# Design review: a helical minibinder against a Bacteroidota DUF4377 domain-containing protein

Target sequence: MKTLITLFTLLSFVFVKDQETLSIKATFFGHEEGFYYFTDFNDNSFFFEGVEAAAKEKFDLTKKSFIGKKFNITYKIETTKGEYGEEYYASIIVDLVMLE

Starting binder, 85 residues: EEELVEELEREFQEAFAGAGEDMSPEELRRLAKRSIRRFRAVAAEAGVTPEEYQKLANKFAKFAIAMLFFRRDRRLLLLARRRRQ

Predicted structure:
Amino acid sequence: MKTLITLFTLLSFVFVKDQETLSIKATFFGHEEGFYYFTDFNDNSFFFEGVEAAAKEKFDLTKKSFIGKKFNITYKIETTKGEYGEEYYASIIVDLVMLE
Amino acid sequence: EEELVEELEREFQEAFAGAGEDMSPEELRRLAKRSIRRFRAVAAEAGVTPEEYQKLANKFAKFAIAMLFFRRDRRLLLLARRRRQ
């Protein structure tokens, strides 16, 4: 009984995290030191610290040929650990769709 | 939280104002990396919400883009001014 409830709570927590995706449309400006930089059509700038494997397989943003291309970006903000155990937020791209 | 955002923005403006024509691409990358670590540390100490984090990250990204990816245009502008003088 307690093990099943604990497992459900864990699954619910993971499921809720996966549902917290956000979406923007933006122009790709480049990749530097593992960070990916975009500016949306309202001049708001974004940087992302990672690209999930599924999105990376669709578009490898380390390639310069994508600079200047426009994307619909689906991302999540997750908590991660720094080098000294500190927690911080990171924005991770989960999907990319190239726009015309 | 608003005071912290303003202080961090000022720190980024000062750091990137010092990153001028004299900095190599490698020095610019190191400055950006240090600035990211500073940004992370400040956000963590402040205990910001995800929404507050996103606002800070947007401001940092704007400065980082100007520094990292528009540097060659800045150099061209400086060279054009030299020719006119």
């Amino acid at each position: 009984m307690k093990t099943l409830i604990t497992l459900f709570t864990l699954l619910s927590f993971v499921f809720v995290k996966d549902q917290e995706t956000l979406s923007i449309k933006a122009t790709f400006f480049g990749h530097e030191e593992g960070f990916y930089y975009f500016t949306d059509f309202n001049d708001n700038s974004f940087f992302f610290e990672g690209v999930e494997a599924a999105a990376k397989e669709k578009f490898d943003l380390t390639k310069k040929s994508f600079i200047g291309k426009k994307f619909n970006i689906t991302y999540k903000i997750e908590t991660t650990k720094g080098e000294y155990g500190e927690e911080y937020y990171a924005s991770i791209i989960v999907d990319l769709v190239m726009l015309e | 939280e608003e005071e912290l955002v303003e202080e961090l923005e000022r720190e980024f403006q000062e750091a990137f104002a010092g990153a001028g024509e004299d900095m190599s691409p490698e020095e610019l990358r190191r400055l950006a990396k240090r600035s990211i670590r500073r940004f992370r540390a400040v956000a963590a100490e402040a205990g910001v919400t995800p929404e507050e984090y996103q606002k800070l990250a947007n401001k940092f990204a704007k400065f980082a883009i100007a520094m990292l990816f528009f540097r060659r245009d800045r150099r061209l502008l400086l060279l054009a001014r030299r020719r006119r003088q």

The site lay mostly on the target's β-strands, where aromatic residues such as F29, F35, Y37, F46, F47 and Y89 were accompanied by the acidic E32, E33 and E49. The binder met it with helices 2 and 3.

All structures and binding outcomes here were computed, not measured. Each candidate was made from, and compared with, the best design so far, called the reference. Mutations always refer to the binder.

## 1. N58F

N58F came out far behind in the prediction. The helix 3 asparagine had only grazed target S45 and F46, and with phenylalanine the binder could not be placed reliably. The ring may have been too large for the space beside the strand.

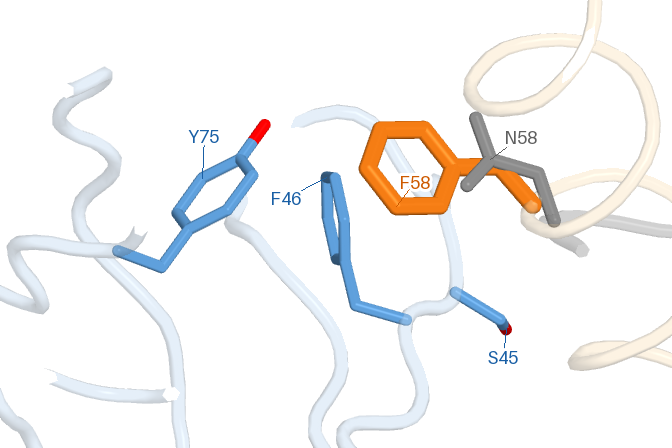
N58F beside target S45, F46 and Y75, with the old side chain gray, the new one orange and target residues blue. These views use one predicted model apiece and draw its polar contacts as dashes; the description keeps to bonds found in a majority of the models.

## 2. F69Q

The predicted effect of F69Q was neutral, and the reference stood. The helix 3 phenylalanine had rested on target G30, E32 and Y37, whereas glutamine lay against target F29. Binder L68 also reached F29, and binder R29 switched its salt bridge from target E32 to E33, adjustments that may have offset the missing ring.

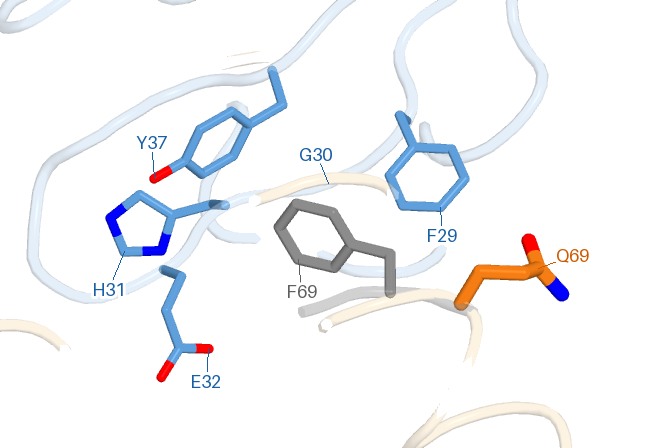
F69Q with target F29, G30, E32 and Y37.

## 3. Y53W+Q54V

Y53W+Q54V, both in helix 3, came out behind in the prediction. Tryptophan kept the packing and backbone hydrogen bond with target Y89 but lost target I77. Valine gave up glutamine's hydrogen bond to target Y75 and its contact with F46, and scarcely reached I77. Either mutation could have been responsible.

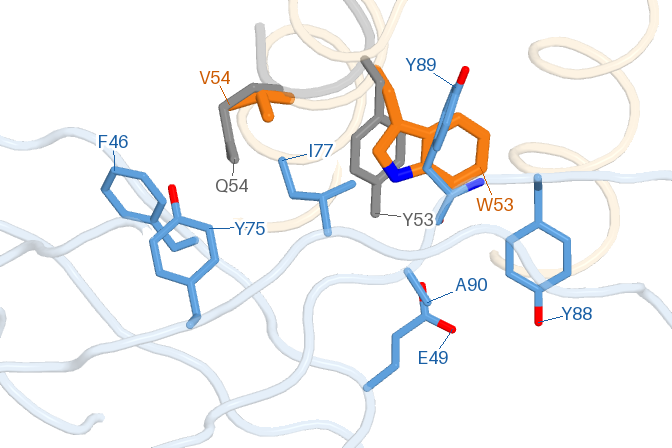
Y53W+Q54V with target F46, Y75, I77 and Y89.

## 4. F69L

F69L had a large negative predicted effect. Packing against target G30, E32 and Y37 gave way to a complex with no dependable arrangement. Since glutamine had been tolerated here, loss of the ring alone could not explain this; leucine's branched shape may have fitted poorly.

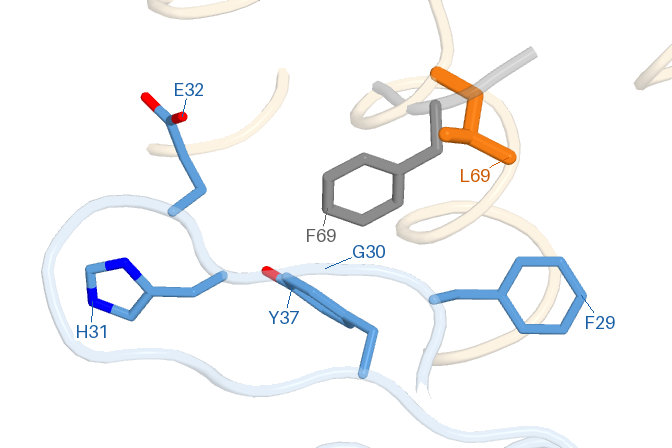
F69L with target F29, G30, E32 and Y37.

## 5. A61M

With A61M, the candidate fell far behind in the prediction. This helix 3 alanine had nestled against target S45, F46 and F47, and methionine left the binder's position uncertain. A methyl group probably filled the available room, so that a longer side chain would hold the helix off the sheet.

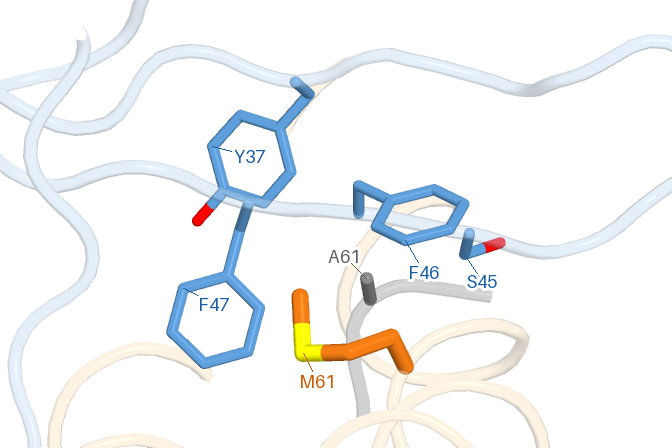
A61M with target Y37, S45, F46 and F47.

## 6. F70P

F70P came out level in the prediction and was not kept. Proline lost the contact with target F29, but binder R72 gained packing on target F29 and I67 and a hydrogen bond to the F29 backbone. This stretch of helix 3 seemed able to compensate, even for a residue that usually disrupts helices.

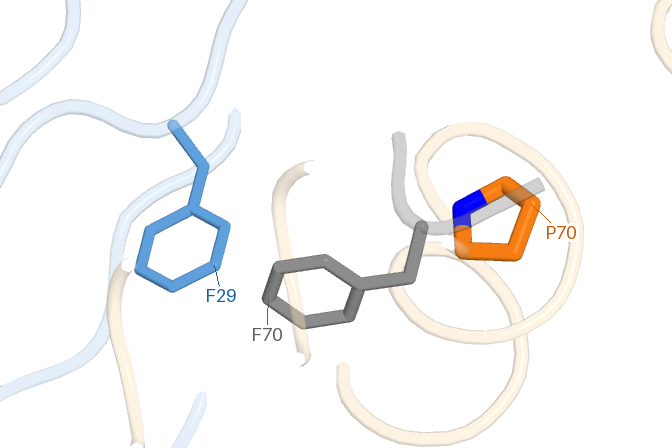
F70P beside target F29.

## 7. A61E

The predicted effect of A61E was strongly negative. No credible binding mode replaced alanine's fit against target S45, F46 and F47. Like methionine, glutamate probably crowded the spot, with the possible added cost of burying a charge.

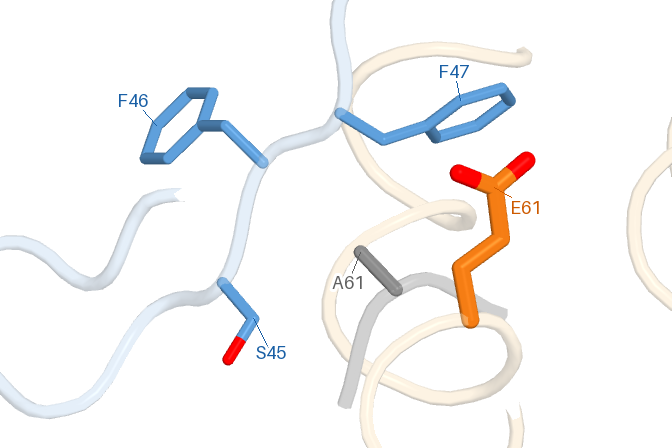
A61E laid onto the reference's pose, with target S45, F46 and F47.

## 8. A61P

A61P finished far behind in the prediction. The binder again had no settled position on target S45, F46 and F47. Proline is compact but lacks the backbone NH that a helix uses, so it may have distorted helix 3 where close packing mattered.

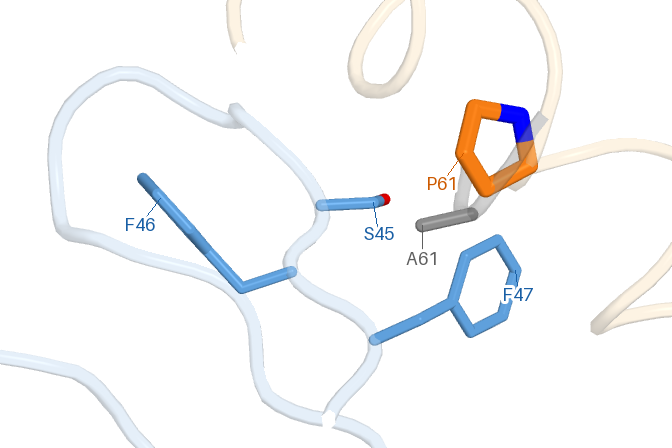
A61P with target S45, F46 and F47.

## 9. R40I

For R40I, in helix 2, the predicted effect was large and negative. Arginine had lain against target F35 and Y88 and formed a salt bridge with E49, while isoleucine yielded no trustworthy complex. A short, branched hydrocarbon offers neither the reach nor the charge, and either may have been needed.

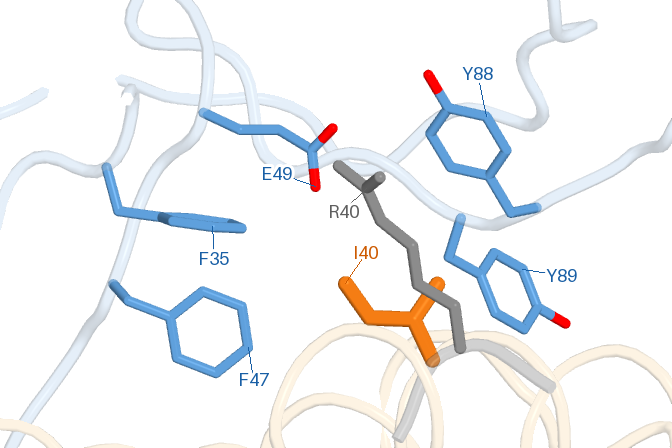
R40I with target F35, E49 and Y88.

## 10. F60Y+F70Y

F60Y+F70Y left the prediction about unchanged and was not carried forward. Both helix 3 rings kept their partners, target F47 and F29 respectively, suggesting room for the added hydroxyls. Binder Y53 gained a hydrogen bond to target E49, while binder K62 lost its salt bridge to target D43.

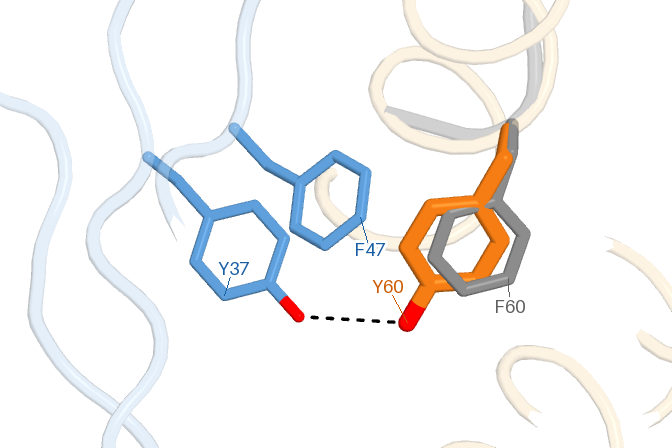
F60Y with target Y37 and F47.

## 11. I36R

I36R came out ahead in the prediction and became the reference. The helix 2 isoleucine had touched target F35 alone, whereas arginine reached both F35 and F47. Its long chain and flat, cationic tip suit aromatic surfaces, which may explain the gain. That gain came despite lost contacts from binder A57, K62 and F69 to target F47, D43 and E32, respectively.

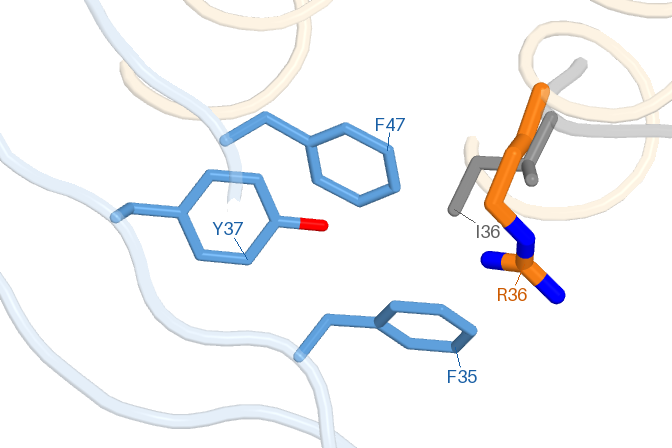
I36R with target F35, Y37 and F47.

## 12. L68F

L68F had a negative predicted effect. Leucine, in helix 3, had contacted target E32 and Y37, but phenylalanine kept only E32. Binder R36 also lost target F47, although binder A57 regained it. The bulkier ring may have shifted how the helices sat on the aromatic patch.

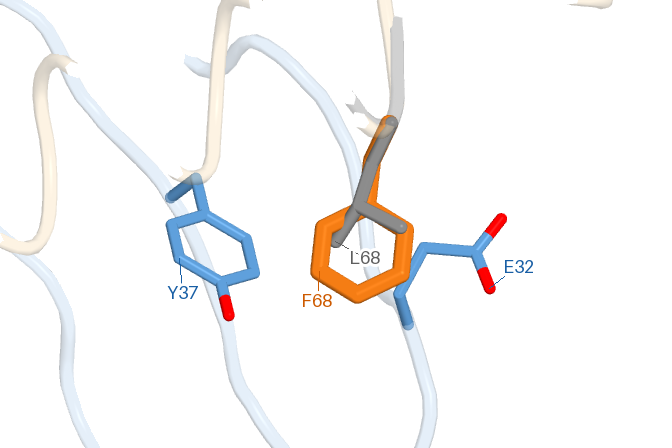
L68F with target E32 and Y37.

## 13. A57S

A57S was about even with the reference in the prediction and was set aside. Both alanine and serine, in helix 3, only skimmed target F47. Binder Y53 gained hydrogen bonds to target S91, perhaps balancing the contacts that binder K33, V48 and N58 lost with target E33, Y89 and S45.

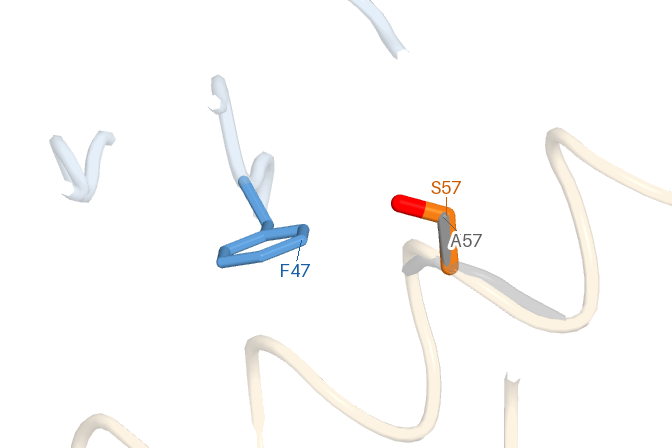
A57S beside target F47.

## 14. K33N

The prediction was essentially unmoved by K33N, so lysine stayed. In helix 2, a salt bridge to target E33 became a hydrogen bond, while binder R40 gained a hydrogen bond to target Y88 and binder Y53 reached target A90. The charge pair appeared dispensable.

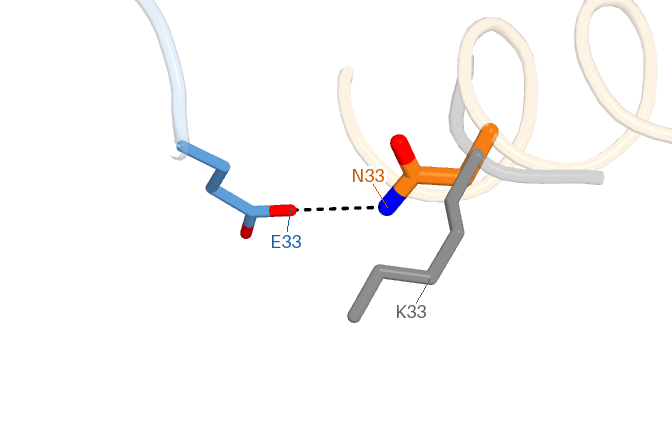
K33N beside target E33.

## 15. L28R+L68F

The predicted effect of L28R+L68F was positive, and both mutations joined I36R in the reference. Position 28, in helix 2, had no lasting contact with the target as either residue, and F68 again kept target E32 but not Y37. Binder P50, A57 and F69 gained target I77, F47 and F29 respectively, while binder K33 lost its salt bridge.

L68F alone had fallen behind the same reference, so L28R made the difference, either by itself or together with F68. Its contacts did not show how. Extra positive charge facing an acidic target was one possibility, and altered helix packing another.

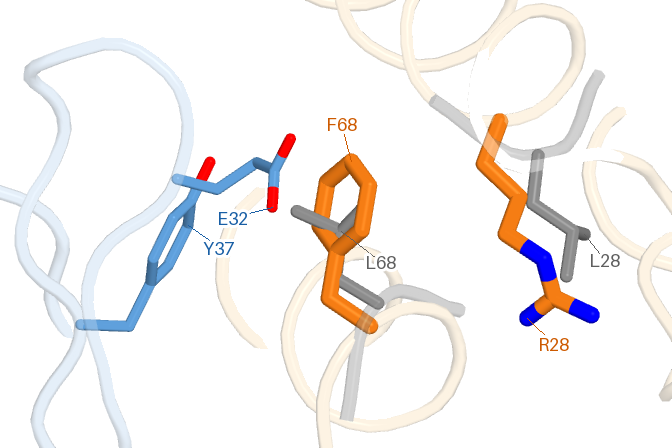
L28R+L68F with target E32 and Y37.

## 16. R40K

R40K moved ahead in the prediction and was added to the reference. Lysine preserved the salt bridge to target E49 and traded packing on target Y88 for a hydrogen bond to the Y89 backbone. One turn along, binder A44 now met target E86 and Y88. The slimmer cation may have let helix 2 settle closer while keeping the charge that isoleucine had removed.

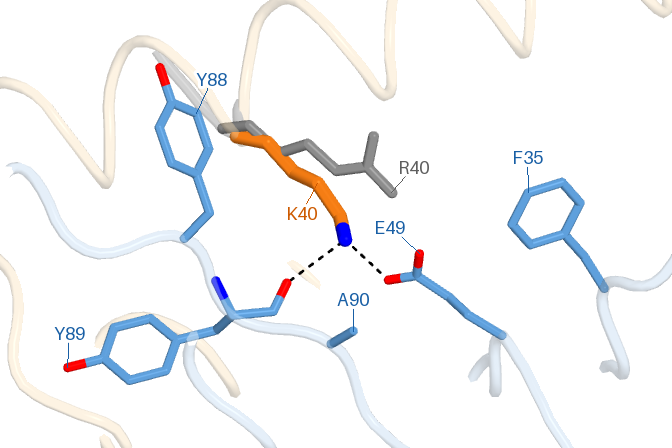
R40K with target E49, Y88 and Y89.

## 17. K33R+K40R

K33R+K40R came out behind in the prediction. R33 formed a salt bridge to target E33, where lysine had lacked a stable partner, and binder R36 paired with E33 too. R40 kept target E49 and returned to Y88, but the hydrogen bond to the Y89 backbone and both contacts of binder A44 disappeared. The added salt bridges apparently did not make up for these losses.

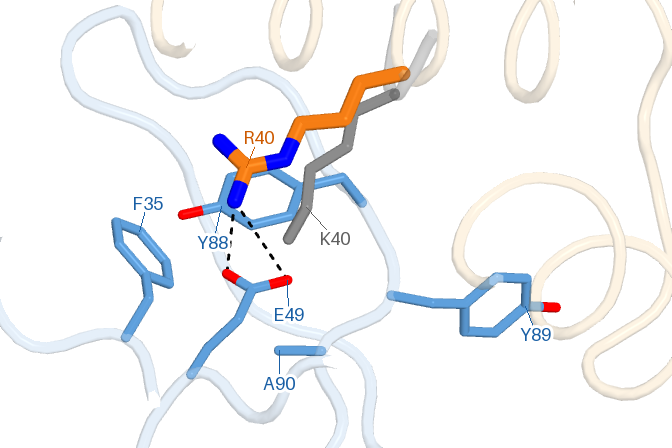
K40R with target E49, Y88 and Y89.

## 18. K33R

K33R alone had a neutral predicted effect and was not adopted. Arginine again supplied the salt bridge to target E33 that lysine lacked, with no other contacts changing. This pointed to K40R as the source of the previous setback, and agreed with K33N in suggesting that this charge pair mattered little.

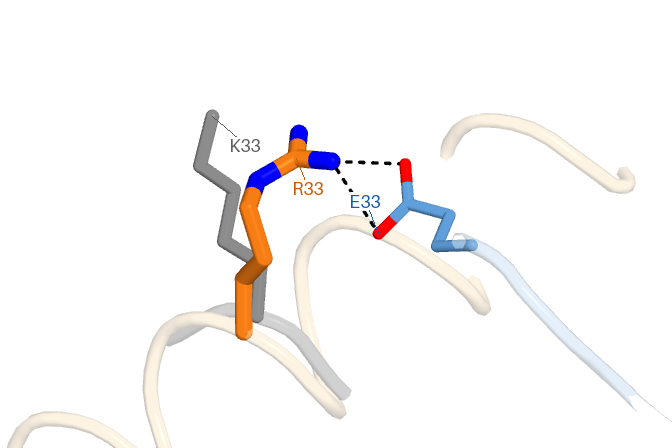
K33R beside target E33.

## 19. A57S+R72E

The predicted effect of A57S+R72E, both in helix 3, was negative. Serine only brushed target F47, where alanine had packed against it, and binder N58 lost target S45 and F46. Position 72 had no persistent contact before or after. A57S had been tolerated earlier, so the charge reversal was a plausible cause, but the reference had since changed and R72E was never tried alone.

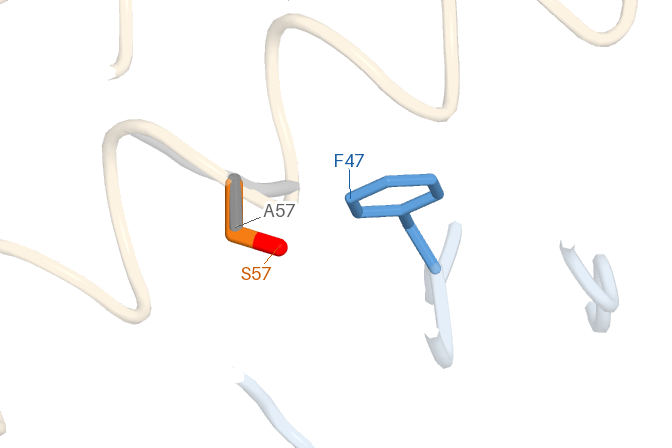
A57S beside target F47.

## The final design and what the target favors

The best design was candidate 16, carrying L28R+I36R+R40K+L68F. It came out far ahead of the start in the prediction, with a confidently modelled interface.

Final sequence: EEELVEELEREFQEAFAGAGEDMSPEERRRLAKRSRRRFKAVAAEAGVTPEEYQKLANKFAKFAIAMFFFRRDRRLLLLARRRRQ

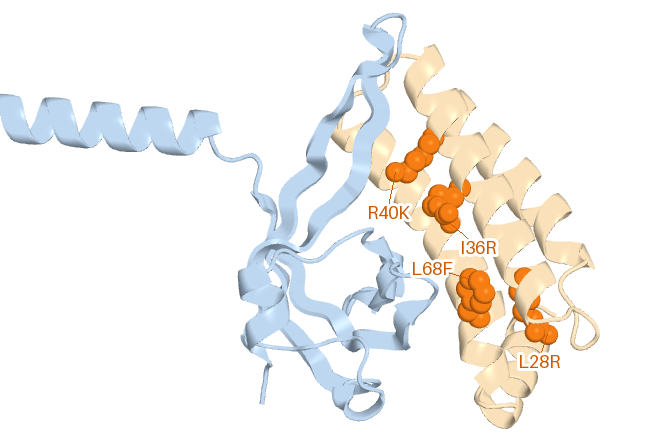
The final complex, with the target pale blue, the binder pale orange and side chains that differ from the start as orange spheres.

On helix 2, the predictions favored cations that also fitted their surroundings: arginine at 36 across target F35 and F47, and lysine at 40 between target E49 and the Y89 backbone. Arginine at 28 helped alongside F68 without a direct contact, whereas a salt bridge from position 33 added little.

On helix 3, they favored alanine at 61 against target S45, F46 and F47, and asparagine over a large ring at 58. They also preferred the binder's Y53 and Q54 pair, which combined packing with hydrogen bonds to target Y89 and Y75. Position 60 accepted either phenylalanine or tyrosine on target F47, 69 accepted phenylalanine or glutamine, and 70 was permissive.

The predictions argued most strongly against bulk or proline at 61, phenylalanine at 58, isoleucine at 40 and leucine at 69. They also disfavored L68F without L28R, and the pairs Y53W+Q54V and A57S+R72E.